# Side-chain replacements in a nanobody against a YdhG-like protein

The target was a YdhG-like domain-containing protein from Lactobacillaceae.

Target sequence: MTTFAQYLAQIDSPTHRDQFAAVLQWVAQQDPQLTGVIKWNQPMFTAHGTFILGFFAAQHHFTVGPEQVIFDQFLPQIKAQSLKHGKKTFQIPFDQPVPYDLLGQLLQATLTLKATTTSFWWRG

Starting nanobody, numbered sequentially along the chain: QVQLVESGGGLVQPRGSLRLSCAASGFKGPIVFMSWYRQAPGKEREMVSTILVPLNIKNYSDSVKGRFTISRDNAKNTVYLHMNSLKPEDTAVYYCNALSRRSNPWGQGTQVTVSS

Here is the predicted structure of the unmutated complex.
Amino acid sequence: MTTFAQYLAQIDSPTHRDQFAAVLQWVAQQDPQLTGVIKWNQPMFTAHGTFILGFFAAQHHFTVGPEQVIFDQFLPQIKAQSLKHGKKTFQIPFDQPVPYDLLGQLLQATLTLKATTTSFWWRG
Amino acid sequence: QVQLVESGGGLVQPRGSLRLSCAASGFKGPIVFMSWYRQAPGKEREMVSTILVPLNIKNYSDSVKGRFTISRDNAKNTVYLHMNSLKPEDTAVYYCNALSRRSNPWGQGTQVTVSS
């Protein structure tokens, strides 16, 4: 699949599809540099060719995947909001409000960190 | 050339206060995070407090919340940790860390000792 529309079409629940679409649309609106792409069968946002933030929809939640260096800085906030998390990802249940303040901080921190980065991944 | 220099550590009695400073120099471009970590003998380094610099949003570990305050002087590129109500458990080497576009350096550390 090569577009967000094609990815969203694979989500069986119309309610979850609409919620996830709203999140992706909201992210796209946060900065004119952000470009939505599909990589490794997942929605991702890039800026000037570098990775900013990735998403994955599961049956009952969606997963947010920042760069490892960014995730580490936000882990206390992720824990404070009782969000399930792995090593560099965290989950937002579809039956919970989306923490847009947290997403906004992740975006701004990453855009600032990677403003001149030319590689897809953070190398520092 | 990129450098973080901590100061302000020392010996203090329980329930006392200290102010740590971390002077940053040589950074090219914006700093994204400035943070304080600490490491007690035989323990792993842990995050104490951090500032997300572009938004001036501050966070604290549960162990220091309500007792420590982080602040930043943008004009001097210096971050402070105001430590109040100190406990023997706060005894550690305190390290400053900054995350910027091309570097994630650490300071040399400053010792804080709270007598028991």

All structures and outcomes here were computed rather than measured, so experiments might show different effects on binding.

## Round 1: F33S

With F33S in CDR1, the nanobody was predicted to bind far worse than the starting design. Its F33 ring had rested against Q73, F74 and A109, on helices of the target. With serine, the complex could not be modelled with confidence, probably because so small and polar a side chain left that surface uncovered.

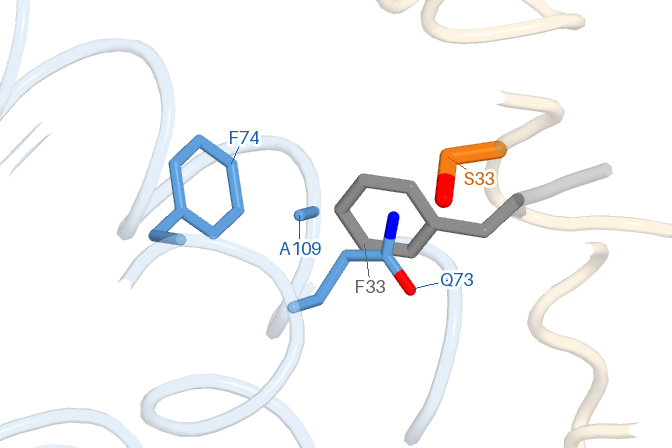
F33S beside target Q73, F74 and A109, with the old side chain gray, the new one orange and target residues blue. Throughout, dashed lines are the polar contacts of just the one model drawn; only those that persist from model to model count as bonds in the text.

## Round 2: V32L

V32L, also in CDR1, ranked about level with the start, which remained the running best. Leucine met the same target residues as valine: A109, T112 and L113. Elsewhere, binder S35 gained a hydrogen bond to target Q73, while binder L52 lost target Q105 and binder P54 lost target T112. The extra carbon seemed to be tolerated, with gains and losses perhaps cancelling.

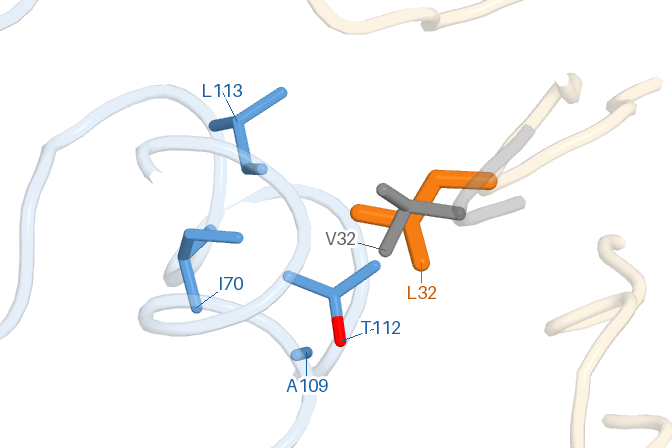
V32L with target I70, A109, T112 and L113.

## Round 3: L99M

The predicted effect of L99M in CDR3 was negative. Leucine had lain against target V69, Q73 and L113, and the methionine variant had no reliable placement on the target. Both side chains are hydrophobic, so the compact, branched shape of leucine may have mattered at this largely nonpolar patch.

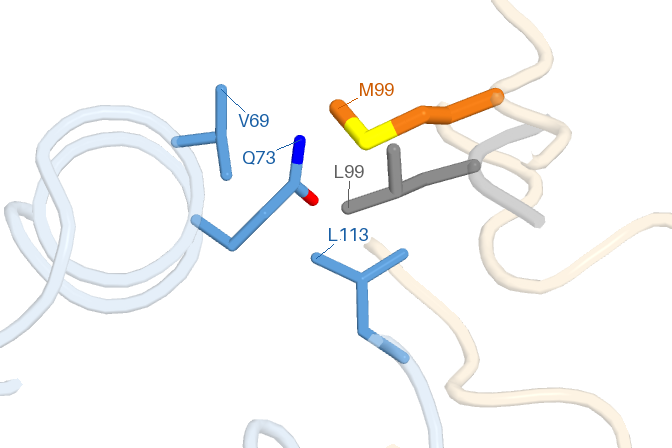
L99M near target V69, Q73 and L113.

## Round 4: L52T

L52T in CDR2 scored far below the running best. Leucine had covered target Q105 and A109, one helical turn apart, whereas threonine left the binding arrangement uncertain. A shorter, more polar side chain plausibly fitted that stretch of helix less well.

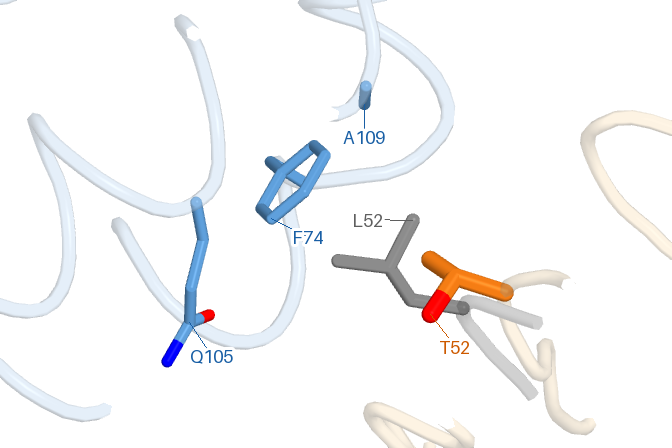
L52T with target F74, Q105 and A109.

## Round 5: F33W

F33W ranked far worse, and the starting design stayed in place. Phenylalanine's contacts with target Q73, F74 and A109 gave way to a complex too uncertain to interpret. Since both a much smaller and a larger residue had now fared badly, the site appeared to be selective about size.

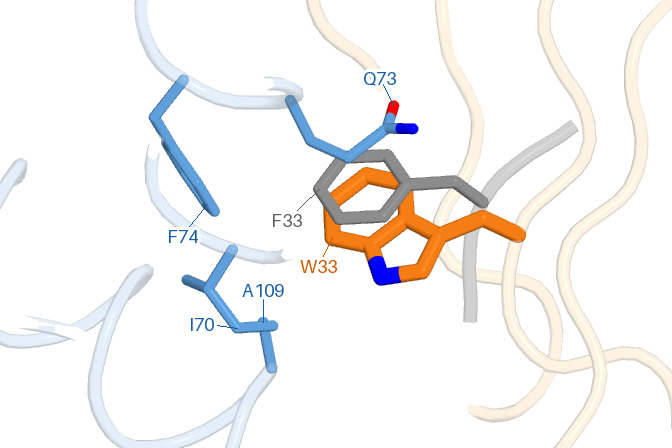
F33W among target I70, Q73, F74 and A109.

## Round 6: P54R

P54R in CDR2 was predicted to bind more tightly and became the running best. Proline had sat against target T112, while arginine only grazed Q108 and T112. However, binder S35 and T50 both gained hydrogen bonds to target Q73, whose amide can donate and accept them. Arginine's own contacts hardly explained the gain; removing a rigid proline may have let the nanobody settle differently.

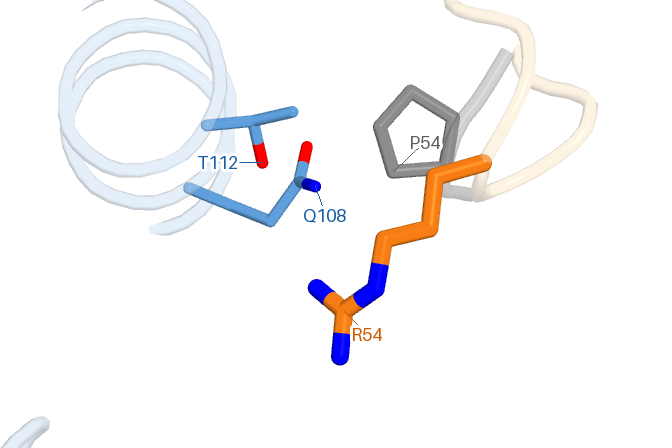
P54R beside target Q108 and T112.

## Round 7: V32I

Added to the P54R design, V32I had a large negative predicted effect. Isoleucine kept valine's contacts with target T112 and L113 but lost A109. Binder M47 also parted from target Q73, and binder L52 from target Q105. Leucine, of equal size, had been tolerated in the starting design, which suggested a problem of shape: isoleucine branches closer to the backbone and places its extra carbon differently.

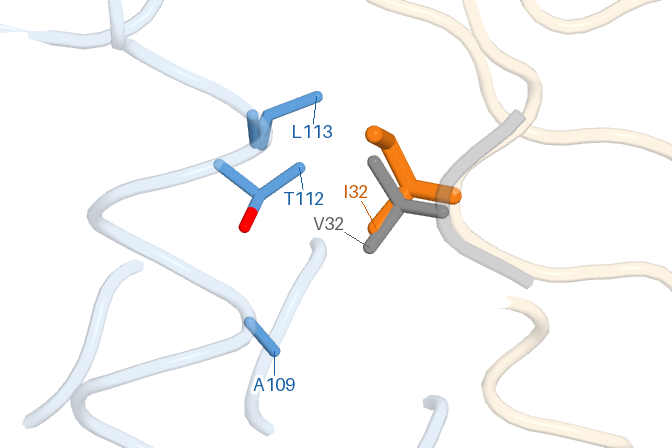
V32I with target A109, T112 and L113.

## Round 8: L52Y

The L52Y variant was predicted to bind far more weakly than the running best. Where leucine had met target Q105 and A109, tyrosine yielded no dependable model of the complex. Taken with threonine, this suggested a need for a medium-sized nonpolar residue, though size and polarity could not be separated, as both replacements carried a hydroxyl.

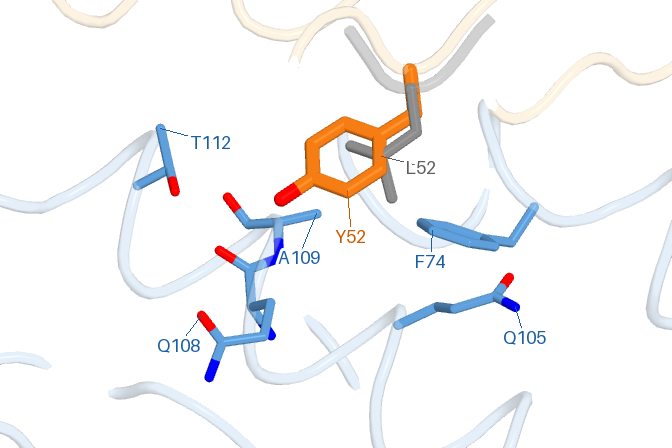
L52Y among target F74, Q105, Q108, A109 and T112.

## Round 9: I57T

I57T in CDR2 ranked better and was carried forward, making P54R+I57T the running best. Threonine touched target Q105, as isoleucine had, and nearby binder L55 regained a contact with that same glutamine. A less hydrophobic side chain may have suited this polar neighbour, although no new hydrogen bond appeared.

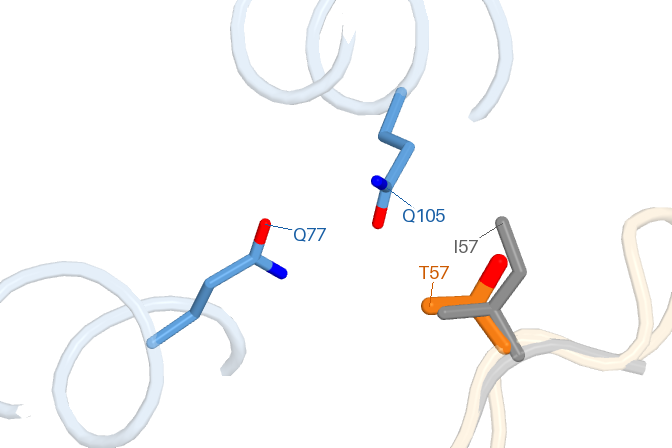
I57T near target Q77 and Q105.

## Round 10: L55F

L55F in CDR2 scored far below P54R+I57T. Leucine had leaned on target Q105, but phenylalanine touched Q108 instead. The broad, rigid ring may have fitted less comfortably along these glutamines, although the change of partner alone did not establish a cause.

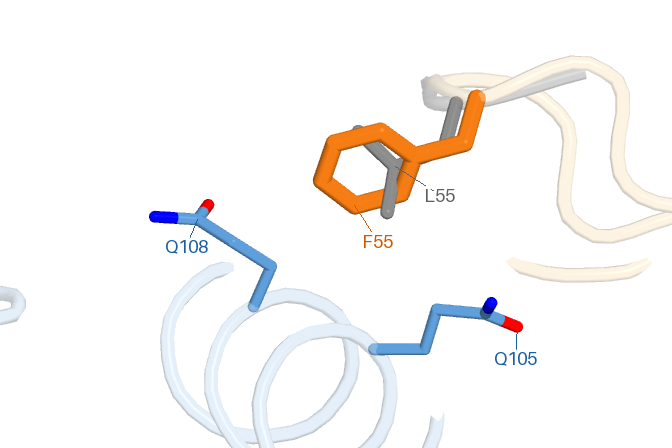
L55F beside target Q105 and Q108.

## Round 11: V32T

For V32T, predicted binding was far worse. Of valine's target partners A109, T112 and L113, threonine retained only L113. Binder R101 gained a contact and a hydrogen bond with T116 in a target loop, but the design was still set aside. Threonine is close to valine in shape, so exchanging a methyl for a hydroxyl on a mostly nonpolar surface was the likely cost.

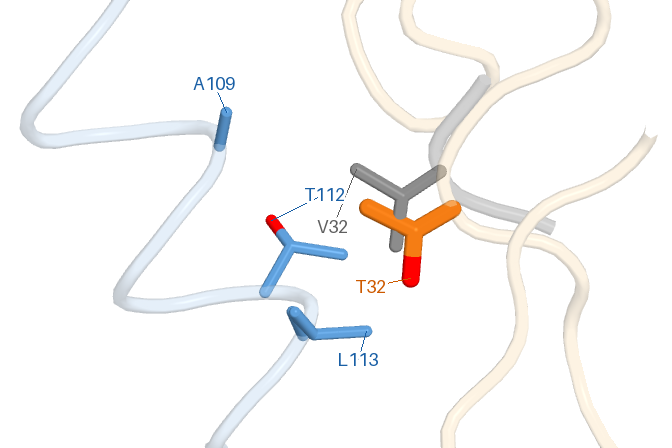
V32T with target A109, T112 and L113.

## Round 12: T57Q

T57Q made no appreciable difference to the ranking, and threonine was retained. Glutamine preserved the contact with target Q105. Polar side chains of different lengths therefore served about equally, hinting that polarity mattered more here than exact size.

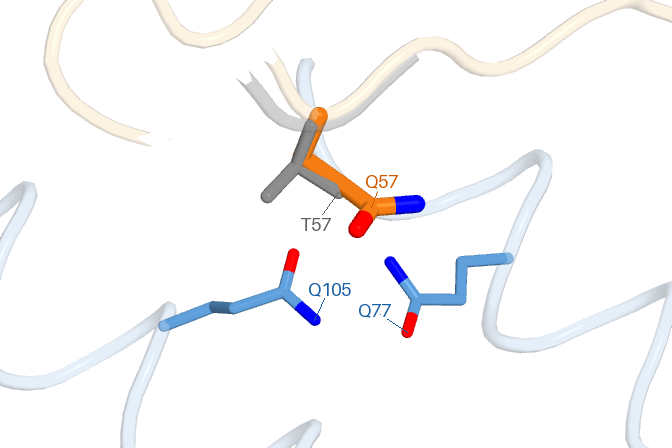
T57Q near target Q77 and Q105.

## Round 13: F33M

F33M scored about the same as the running best and was not carried forward. Methionine kept phenylalanine's contacts with target Q73 and F74 but lost A109. Binder Y37 reached target P76, while binder L52 touched target Q108 and binder T57 formed a hydrogen bond to it. Meanwhile, target Q73 lost its hydrogen bonds with binder S35 and T50 and its contact with binder M47.

An aromatic ring was apparently not essential. A flexible nonpolar chain of similar bulk could stand in, with the surrounding contacts redistributed.

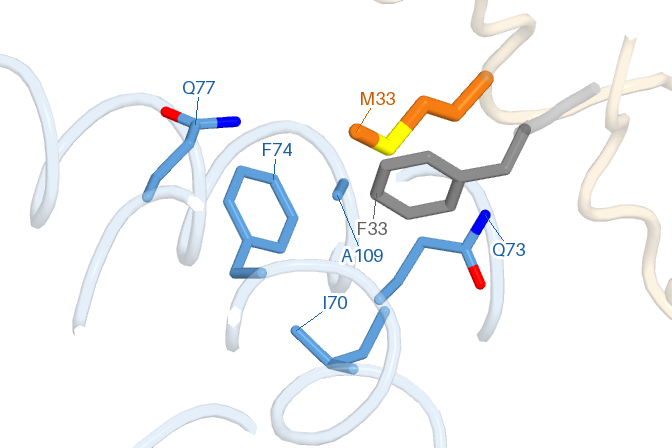
F33M among target I70, Q73, F74, Q77 and A109.

## Round 14: N104R

The predicted effect of N104R in CDR3 was positive, and P54R+I57T+N104R became the running best. Asparagine had made no consistent contact with the target, whereas arginine reached target V69. Arginine has a long hydrocarbon stem that can lie against a nonpolar residue while its charged tip stays in water. That reach probably helped by extending the interface; no salt bridge was seen.

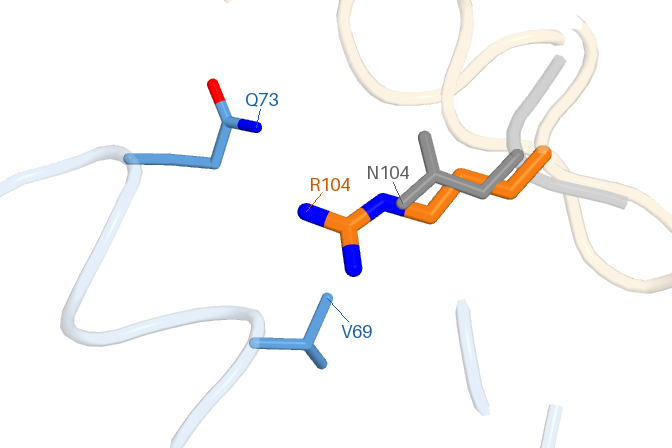
N104R beside target V69 and Q73.

## Round 15: L55F

Tried again, now with N104R present, L55F ranked worse, though by less than before. This time leucine and phenylalanine both touched target Q105 and Q108, so the contacts did not explain the decline. Leucine was preferred in both backgrounds, which argued against the loss of Q105 as the whole explanation in round 10.

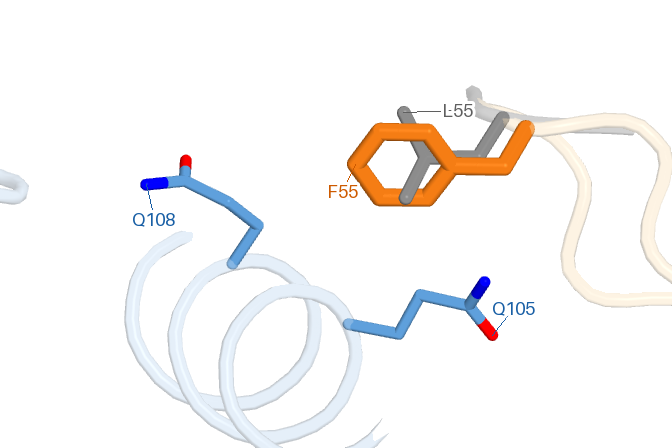
L55F with target Q105 and Q108.

## Round 16: F33Y

With F33Y, the nanobody was predicted to bind far more weakly, and the replacement was dropped. Unlike phenylalanine, tyrosine did not touch target Q73 or F74. It kept A109 and lay against target T112, forming a hydrogen bond to it, and the nanobody adopted a different pose. The added hydroxyl may have been too bulky or too polar for the original site, and the new bond evidently did not compensate.

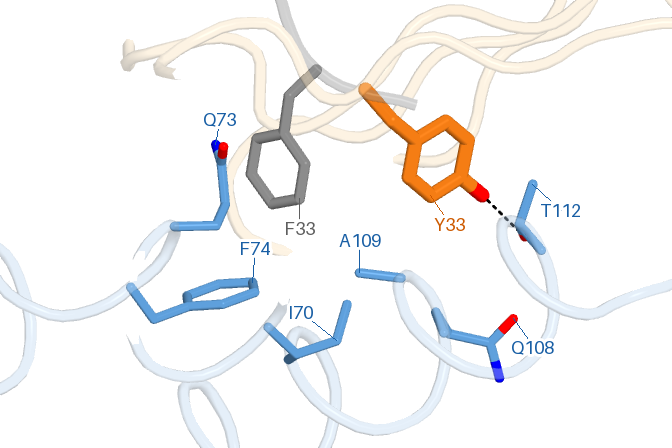
F33Y among target I70, Q73, F74, Q108, A109 and T112.

## The final design: P54R+I57T+N104R

The best design overall carried P54R+I57T+N104R. It ranked far better than the start, and its interface was predicted with confidence.

Final sequence: QVQLVESGGGLVQPRGSLRLSCAASGFKGPIVFMSWYRQAPGKEREMVSTILVRLNTKNYSDSVKGRFTISRDNAKNTVYLHMNSLKPEDTAVYYCNALSRRSRPWGQGTQVTVSS

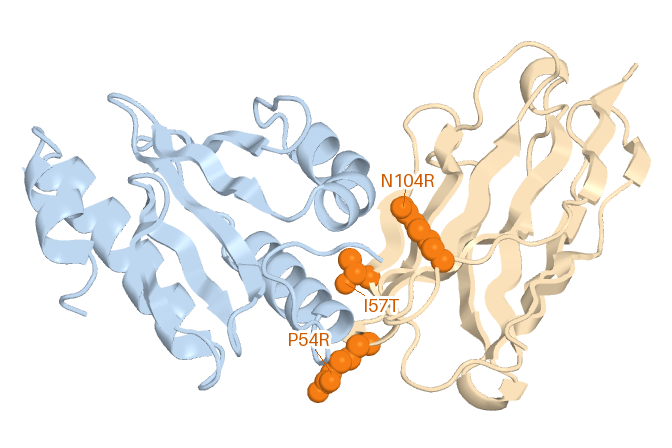
The whole final complex, with the target pale blue, the binder pale orange and side chains that differ from the start as orange spheres.

## What the predictions favored for this target

The predictions favored well-fitted nonpolar side chains against the target's helices. Binder F33 covered target Q73, F74 and A109, and only methionine matched it. Binder V32 met target A109, T112 and L113, with leucine a tolerated alternative. Leucine was preferred at binder position 52, against target Q105 and A109; at 55, against Q105 and Q108; and at 99, against V69, L113 and W122.

Around this core, the predictions favored polar or charged binder residues: arginine at 54 by target Q108, threonine or glutamine at 57 by target Q105, and arginine at 104 reaching target V69. Binder S35 and T50 donated or accepted hydrogen bonds with target Q73, and binder R101 formed one with the backbone of target T112. Binder P30 touched target T112, M47 touched Q73 and P76, and N59 touched P76. None of these supporting residues was varied, so their importance remained untested.

The predictions disfavored hydroxyl-bearing residues at binder positions 32, 33 and 52, and larger aromatic side chains at 33, 52 and 55. Even the conservative V32I and L99M ranked worse. The core was best left with its fit intact, and the predicted gains came from CDR2 and CDR3 positions around it.